Scientist: The target is acylphosphatase from Cupriavidus necator: MKKETWRLVAHGRVQGVGYRAACADAADDLELGGWVRNRLDGTVEVMAHGTVRQLEALQAWMEQGPPAAQVTLVEVGPGEGEFAGFEFRPTI

The starting antibody Fv, numbered sequentially along each chain, is: VH: QVQLVQSGAEVKKPGSSVKVSCKASGYTPVVYKDSWVRQAPGQGLEYLGYIDPDIGSTNYNEKFKGRVTITADKSTSTAYMELSSLRSEDTAVYYCARRLIAIGPLSDEFVWGQGTMVTVSS VL: DVVMTQSPLSLPVTLGQPASISCRSSQSLVDSYGITRLNWFQQRPGQSPRRLIYKASNRASGVPDRFSGSGSGTDFTLKISRVEAEDVGVYYCMQLLGRTMTFGQGTKLEIK

Modelled complex:
Amino acid sequence: MKKETWRLVAHGRVQGVGYRAACADAADDLELGGWVRNRLDGTVEVMAHGTVRQLEALQAWMEQGPPAAQVTLVEVGPGEGEFAGFEFRPTI
Amino acid sequence: QVQLVQSGAEVKKPGSSVKVSCKASGYTPVVYKDSWVRQAPGQGLEYLGYIDPDIGSTNYNEKFKGRVTITADKSTSTAYMELSSLRSEDTAVYYCARRLIAIGPLSDEFVWGQGTMVTVSS
Amino acid sequence: DVVMTQSPLSLPVTLGQPASISCRSSQSLVDSYGITRLNWFQQRPGQSPRRLIYKASNRASGVPDRFSGSGSGTDFTLKISRVEAEDVGVYYCMQLLGRTMTFGQGTKLEIK
């Protein structure tokens, strides 16, 4: 199975609504590697490593988010790195 | 919308093996894991393991390590659970359960098969 | 291994009255992301199980609002605000840490 790394950025009301924890839970259930963090511009940034099918599933989840979220856009582009587990990273 | 249909009841001798099938009737367009759970007569639910057919990963309950093998055939949308070296205490209803992963704002869902009675007797 | 302990094991209830079922785990069910990996299942007589509650307190799709879950860490409760005839069955808590499943012994709910 070929794996790749994507960078995904969620826009909208995505901070302060439990997005990072729910996203990490979804990524772990998909068995993806990577990380999630808040950004100072109000977005949530994800780096995810896995198969295209796993990554597309994560993107679909991110477009909805947890119940309290209001996601307006998920940007998807190439990412970097390989990761075995999924973790939080500090806000920047 | 997805239904899981399991193979029919089996009567087995101690020391033999059984292979139970679980066929999805309907398309599952999302990531899923197929788990196996058994229930001995008058007892509770006991996890055996799961398979993710897309990435080939498996997980087994340590209690059954070396006796249980879970496989899947993506072309037929069918999962299999094989339990070897059967004993009378393996008599149970065996369920497959599909957990649908990462469905938008909804939580994952469980879809259960109807169960397969396996009786182990001399 | 995580041990899941339910009480009571048998629960006779009068129709229209509340019911409460406890589940205790031998270790915390909070994962490294802060998510509580506790589920509740209902198994009606002669049927396969169905999920009622996930992540300790979230109601699964199609589950009536008379069902609620609460608790955190190691102590959890399933409540039915007003028991109806279709609620007869066995209720299981289940932990889902590390992609393995461990079920409680079950609580048989009966109408008295």

All structures and binding effects here are computed estimates, with no experimental test behind them.

What comes of heavy D54E in CDR-H2, heavy G104P in CDR-H3 and light D31N in CDR-L1?

Colleague: Predicted affinity rises sharply, making this the running best. Light Asn31 hydrogen bonds to target Asp25, probably relieving repulsion between two aspartates. Heavy Pro104 rests against target Ala60, Trp61 and Gln64, which glycine only grazed. Heavy Glu54 trades a salt bridge with target Arg53 for a hydrogen bond to target Thr51. No single substitution can take the credit.

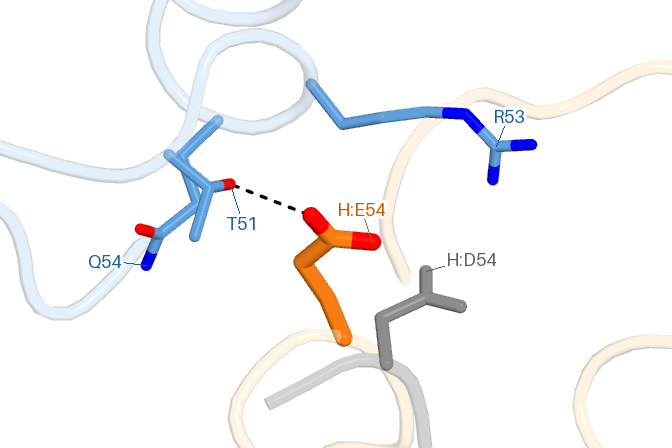
Heavy D54E, with the old side chain gray, the new one orange, and target Thr51, Arg53 and Gln54 blue. Here and below, any dashes link polar atoms that lie close in one sampled model; the text counts only contacts that most of the models share.

Scientist: From there, what about heavy V31F in CDR-H1 and heavy I55S in CDR-H2?

Colleague: The variant underperforms in silico and is dropped. Phenylalanine reaches beyond target Leu30 and Ala57 to Arg53 and Gln54, while serine replaces packing against target Met1 and Glu31 with a hydrogen bond to the latter. Heavy Tyr50 and Glu54 lose hydrogen bonds, which may outweigh those gains.

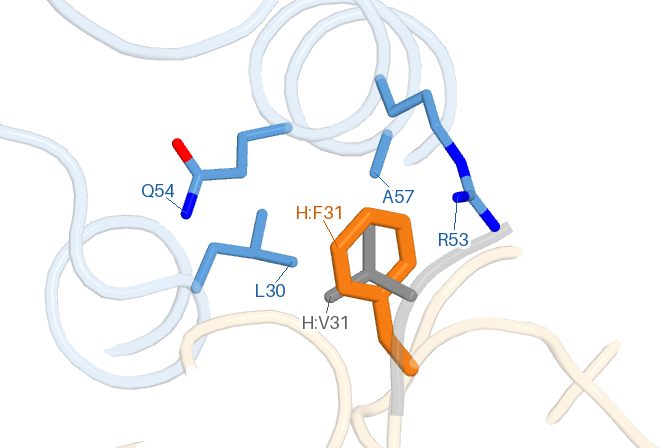
Heavy V31F with target Leu30, Arg53, Gln54 and Ala57.

Scientist: And heavy S107F with light I35K?

Colleague: The modelled interaction gets much weaker, so neither stays. Light Ile35 lies against target Ala21 and Asp25, whereas lysine hardly reaches Asp25 despite its opposite charge. Heavy position 107 makes no lasting contact either way. The whole pose shifts, possibly because the isoleucine helps seat it.

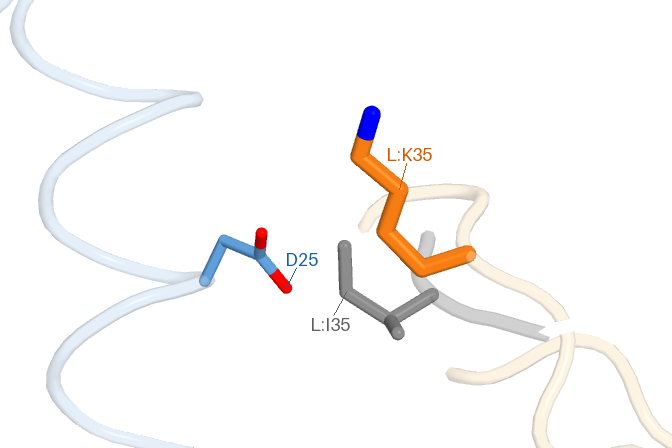
Light I35K near target Asp25, with the old binder overlaid on the new pose.

Scientist: How about heavy V30W with light Y33K and R37H?

Colleague: They are predicted to impair binding and are set aside. Light Lys33 forms a salt bridge with target Asp28, but packs less broadly than tyrosine, and light Arg99 loses its own bridge there. Light His37 offers a hydrogen bond to target Asp25, where arginine paired with both Asp25 and Asp29. Heavy Trp30 bonds to target Arg53 through its backbone.

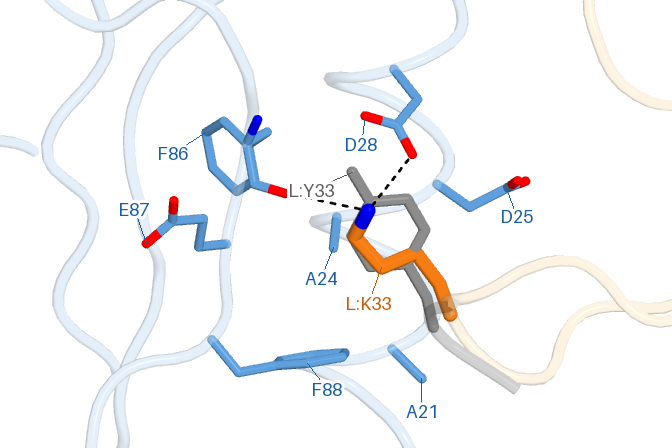
Light Y33K with target Ala24, Asp28, Phe86 and Phe88.

Scientist: What do heavy V30T and R99W do?

Colleague: They are predicted to improve binding, and both join the running best. In CDR-H3, tryptophan packs against target Asp29 in place of arginine's salt bridge, and light Arg37 gains packing against target Asp25. Threonine only skims target Arg53, which valine leaned on. Perhaps a broad ring is useful because light Arg37 already balances target Asp29, though the two substitutions are not separated.

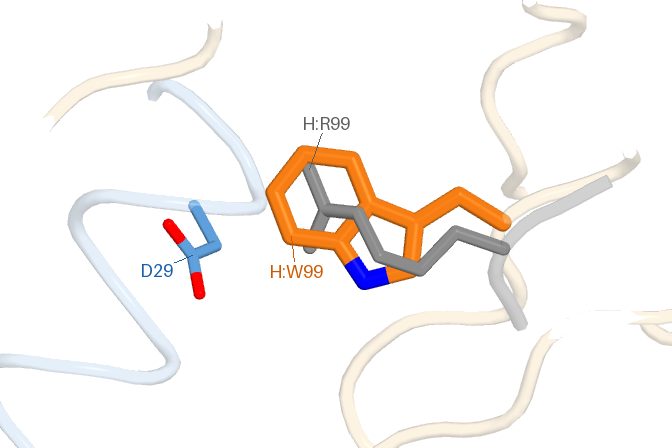
Heavy R99W beside target Asp29.

Scientist: What about heavy K33R and S57N?

Colleague: Predicted affinity falls, and the running best stands. In CDR-H1, arginine keeps lysine's salt bridge to target Glu31 and its bond to the target Asp29 backbone, but loses the packing against Glu31. In CDR-H2, asparagine gives up serine's hydrogen bond to that glutamate. This target loop seems to need fit as well as charge.

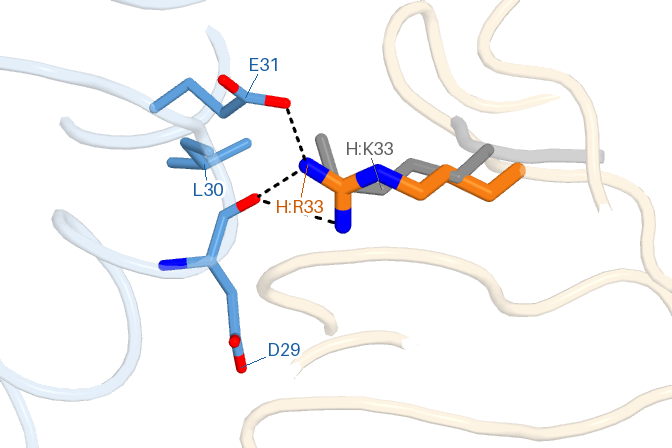
Heavy K33R with target Asp29, Leu30 and Glu31.

Scientist: And heavy E54D with I55V?

Colleague: Predicted binding is about the same, so they are not adopted. Aspartate loses the hydrogen bond to target Thr51 but still pairs with target Arg53, and valine contacts target Gln54 instead of Glu31. This part of CDR-H2 appears to tolerate shorter side chains.

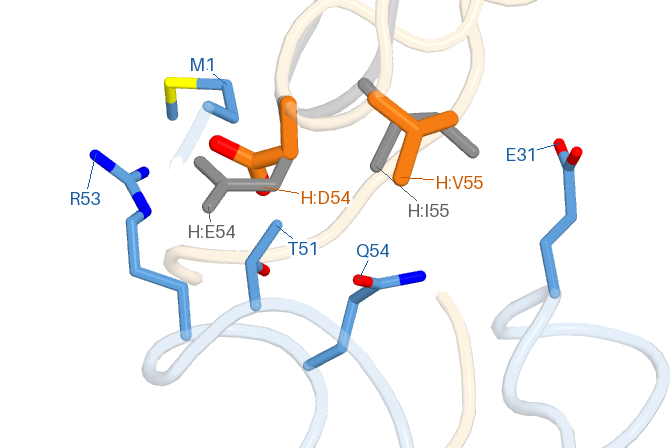
Heavy E54D and I55V with target Glu31, Thr51, Arg53 and Gln54.

Scientist: How do heavy V31F, W99R and A102P fare?

Colleague: They are predicted to diminish binding and are discarded. Phenylalanine again spreads along the target helix bearing Arg53, and arginine regains its bridge to target Asp29. Proline, however, loses alanine's snug contact with target Leu30 and Trp61. Lost CDR-H3 packing is a plausible cause.

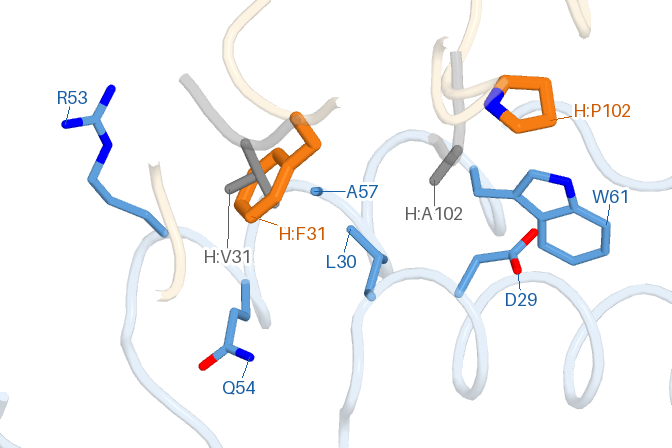
Heavy V31F and A102P with target Leu30, Arg53, Ala57 and Trp61.

Scientist: What if heavy I55S comes with heavy L106I?

Colleague: The variant ties in silico, leaving the running best unchanged. Serine both touches and hydrogen bonds to target Glu31, while heavy position 106 has no consistent partner before or after. That suggests heavy position 55 need not be hydrophobic.

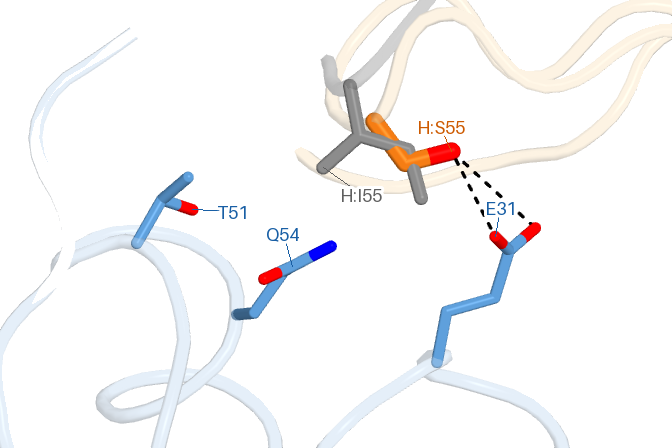
Heavy I55S with target Glu31, Thr51 and Gln54.

Scientist: And heavy E54D, W99R and A102P together?

Colleague: The modelled interaction weakens, so none is kept. Aspartate holds on to target Thr51 and Arg53, and arginine pairs with target Asp29, but proline leaves target Leu30 and Trp61 for Ala26. Both variants combining heavy W99R and A102P lose ground, which implicates the pair without saying which member matters.

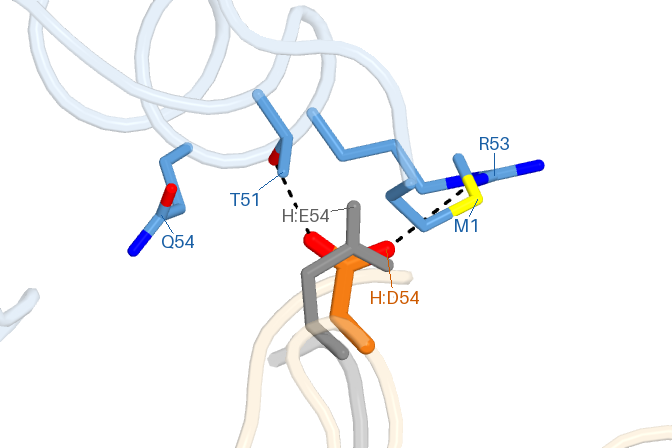
Heavy E54D with target Met1, Thr51, Arg53 and Gln54.

Scientist: What about light R37M in CDR-L1 and light K55A in CDR-L2?

Colleague: Predicted affinity drops, and both original residues stay. Methionine still lies against target Asp25 but cannot make arginine's salt bridges to it and target Asp29. Alanine removes lysine's bridge to Asp25 too. This acidic helix face apparently favors positive partners.

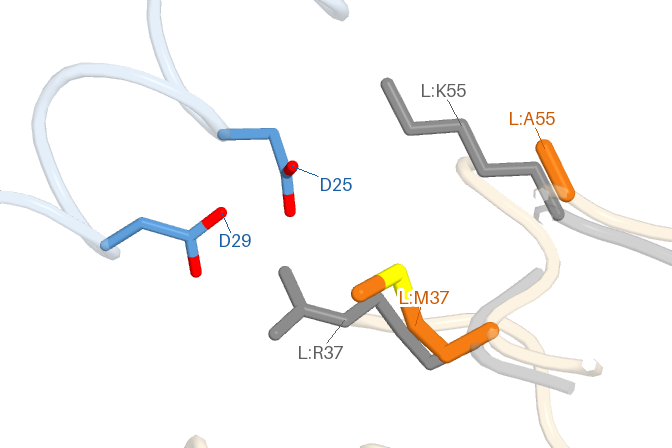
Light R37M and K55A with target Asp25 and Asp29.

Scientist: How does heavy K33G with light Y33L do?

Colleague: It underperforms badly in silico and is rejected. No reliable pose emerges, so the new contacts are unknown. The substitutions remove the lysine that pairs with target Glu31 and the ring that meets target Phe86 and Phe88, plausibly costing each chain an anchor.

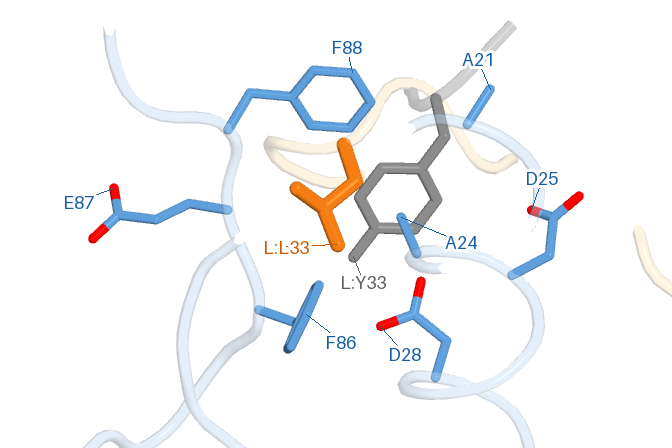
Light Y33L with target Ala24, Asp28, Phe86 and Phe88.

Scientist: And heavy E54D with light Y33F?

Colleague: Predicted affinity holds level, and the running best remains. Phenylalanine lacks tyrosine's hydrogen bond to the target Phe86 backbone, yet still covers target Ala24, Asp25, Asp28, Phe86 and Phe88. Aspartate keeps the bridge to target Arg53. The ring probably matters more than its hydroxyl.

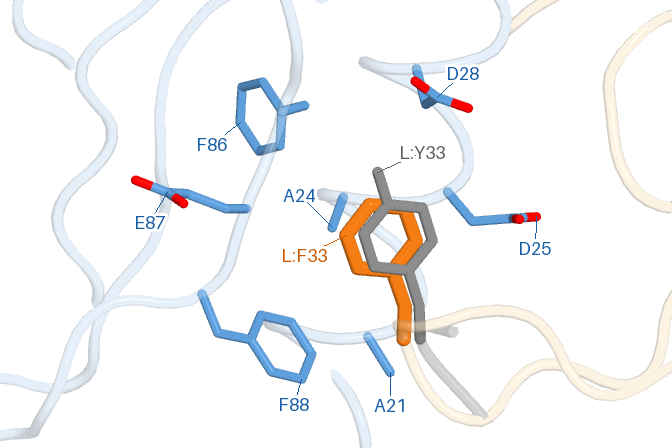
Light Y33F with target Ala24, Asp25, Asp28, Phe86 and Phe88.

Scientist: What follows from heavy D52L and light N31D?

Colleague: The pair is predicted to impair binding and is left out. Leucine replaces a negative charge near target Glu31 with packing, which sounds helpful. But light Asp31 gives up the hydrogen bond to target Asp25 and puts like charges together again, possibly the larger effect.

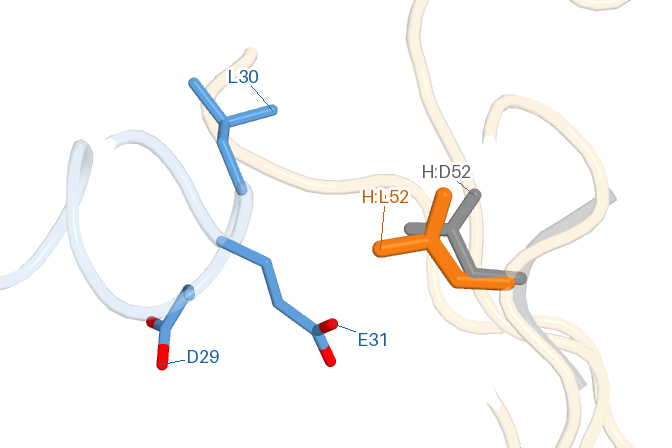
Heavy D52L with target Asp29, Leu30 and Glu31.

Scientist: What about heavy T30D with light R99H in CDR-L3?

Colleague: The modelled interaction gets weaker, so neither carries forward. Heavy Asp30 gains a salt bridge to target Arg53, but heavy Glu54 loses its own. Histidine keeps the bond to the target Asp28 backbone without arginine's salt bridge, so charge pairing seems poorer overall.

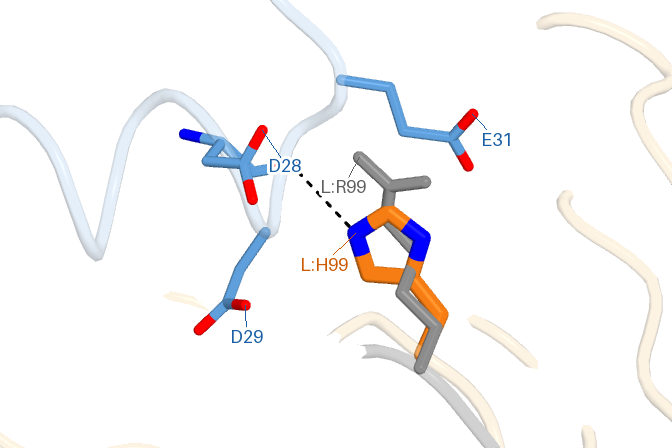
Light R99H with target Asp28, Asp29 and Glu31.

Scientist: And heavy P29F, I101V and P104G?

Colleague: Predicted binding hardly moves, and they are not retained. Heavy position 29 has no stable contact either way, and valine covers target Asp29 and Leu30 as isoleucine does. Glycine exchanges proline's packing against target Ala60 for a backbone hydrogen bond to target Gln64, so proline looks dispensable in this setting.

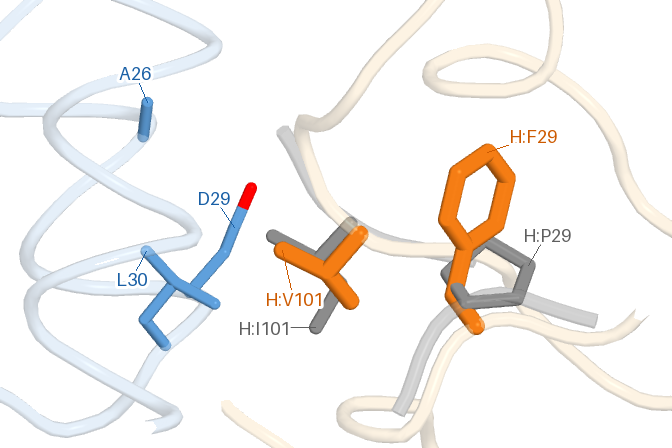
Heavy I101V and P29F with target Ala26, Asp29 and Leu30.

Scientist: How about light Y33V with R37H?

Colleague: Predicted affinity falls steeply, and the variant is dropped. Valine still touches target Ala24, Asp25 and Phe88 but misses Asp28 and Phe86. Histidine again replaces arginine's salt bridges with a hydrogen bond to target Asp25. Heavy Lys33 and Glu54 also lose hydrogen bonds, suggesting that the disturbance spreads across the interface.

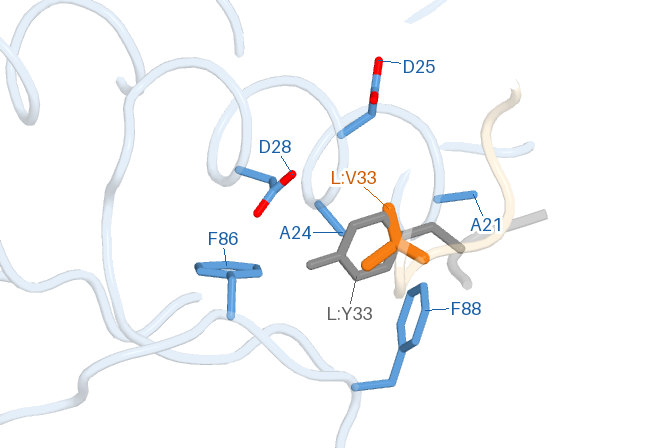
Light Y33V with target Ala24, Asp25, Asp28, Phe86 and Phe88.

Scientist: What do light S32I and G98Q do?

Colleague: The variant slightly outperforms the running best in silico and takes its place. Neither position, in CDR-L1 and CDR-L3 respectively, touches the target consistently before or after, so the contacts do not explain this small gain.

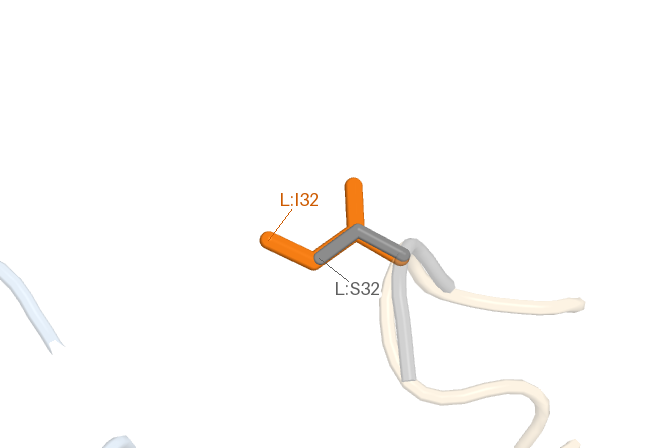
Light S32I, with no target residue close enough to draw.

Scientist: And heavy K33N with light R99N?

Colleague: They are predicted to diminish binding greatly, and neither is kept. Heavy Asn33 loses lysine's hold on target Glu31 and the Asp29 backbone. Light Asn99 loses arginine's bonds to target Asp28 and merely brushes Asp29 and Glu31. Short, neutral side chains probably lack the reach and charge this acidic stretch calls for.

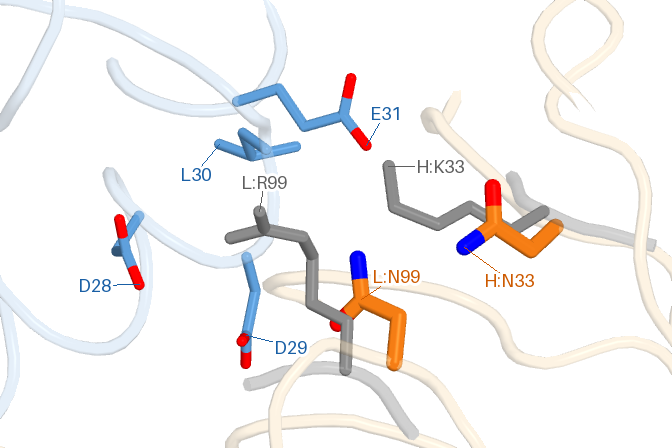
Light R99N and heavy K33N with target Asp28, Asp29, Leu30 and Glu31.

Scientist: Which design is best overall?

Colleague: The one with heavy V30T, D54E, R99W and G104P, plus light D31N, S32I and G98Q. It far outperforms the start in silico, and its interface is predicted with confidence.

Its sequence is: VH: QVQLVQSGAEVKKPGSSVKVSCKASGYTPTVYKDSWVRQAPGQGLEYLGYIDPEIGSTNYNEKFKGRVTITADKSTSTAYMELSSLRSEDTAVYYCARWLIAIPPLSDEFVWGQGTMVTVSS VL: DVVMTQSPLSLPVTLGQPASISCRSSQSLVNIYGITRLNWFQQRPGQSPRRLIYKASNRASGVPDRFSGSGSGTDFTLKISRVEAEDVGVYYCMQLLQRTMTFGQGTKLEIK

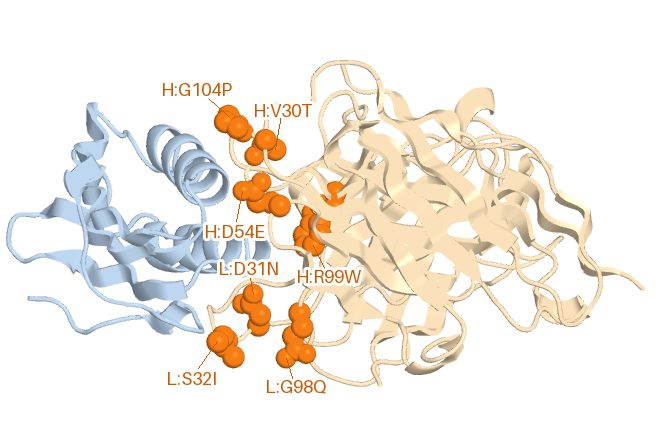
The final complex, with the target pale blue, the binder pale orange and side chains that differ from the start as orange spheres.

Scientist: So what does this target want from a binder?

Colleague: The predictions favor long, positive side chains facing target Asp25, Asp28, Asp29 and Glu31, supplied by heavy Lys33 and light Arg37, Lys55 and Arg99, with a neutral hydrogen bonder at light position 31. They also favor close packing: an aromatic ring at light position 33 against target Phe86 and Phe88, light Ile35 against target Ala21, and heavy Trp99 with small Ala102 along target Asp29, Leu30 and Trp61. Either acidic residue suits heavy position 54 opposite target Arg53, and heavy position 55 is forgiving.

Since the substitutions come in groups, these assignments are inferences. On that basis, the predictions favor avoiding an acid next to target Asp25, a nonaromatic residue at light position 33, and shorter or neutral replacements for those positive anchors.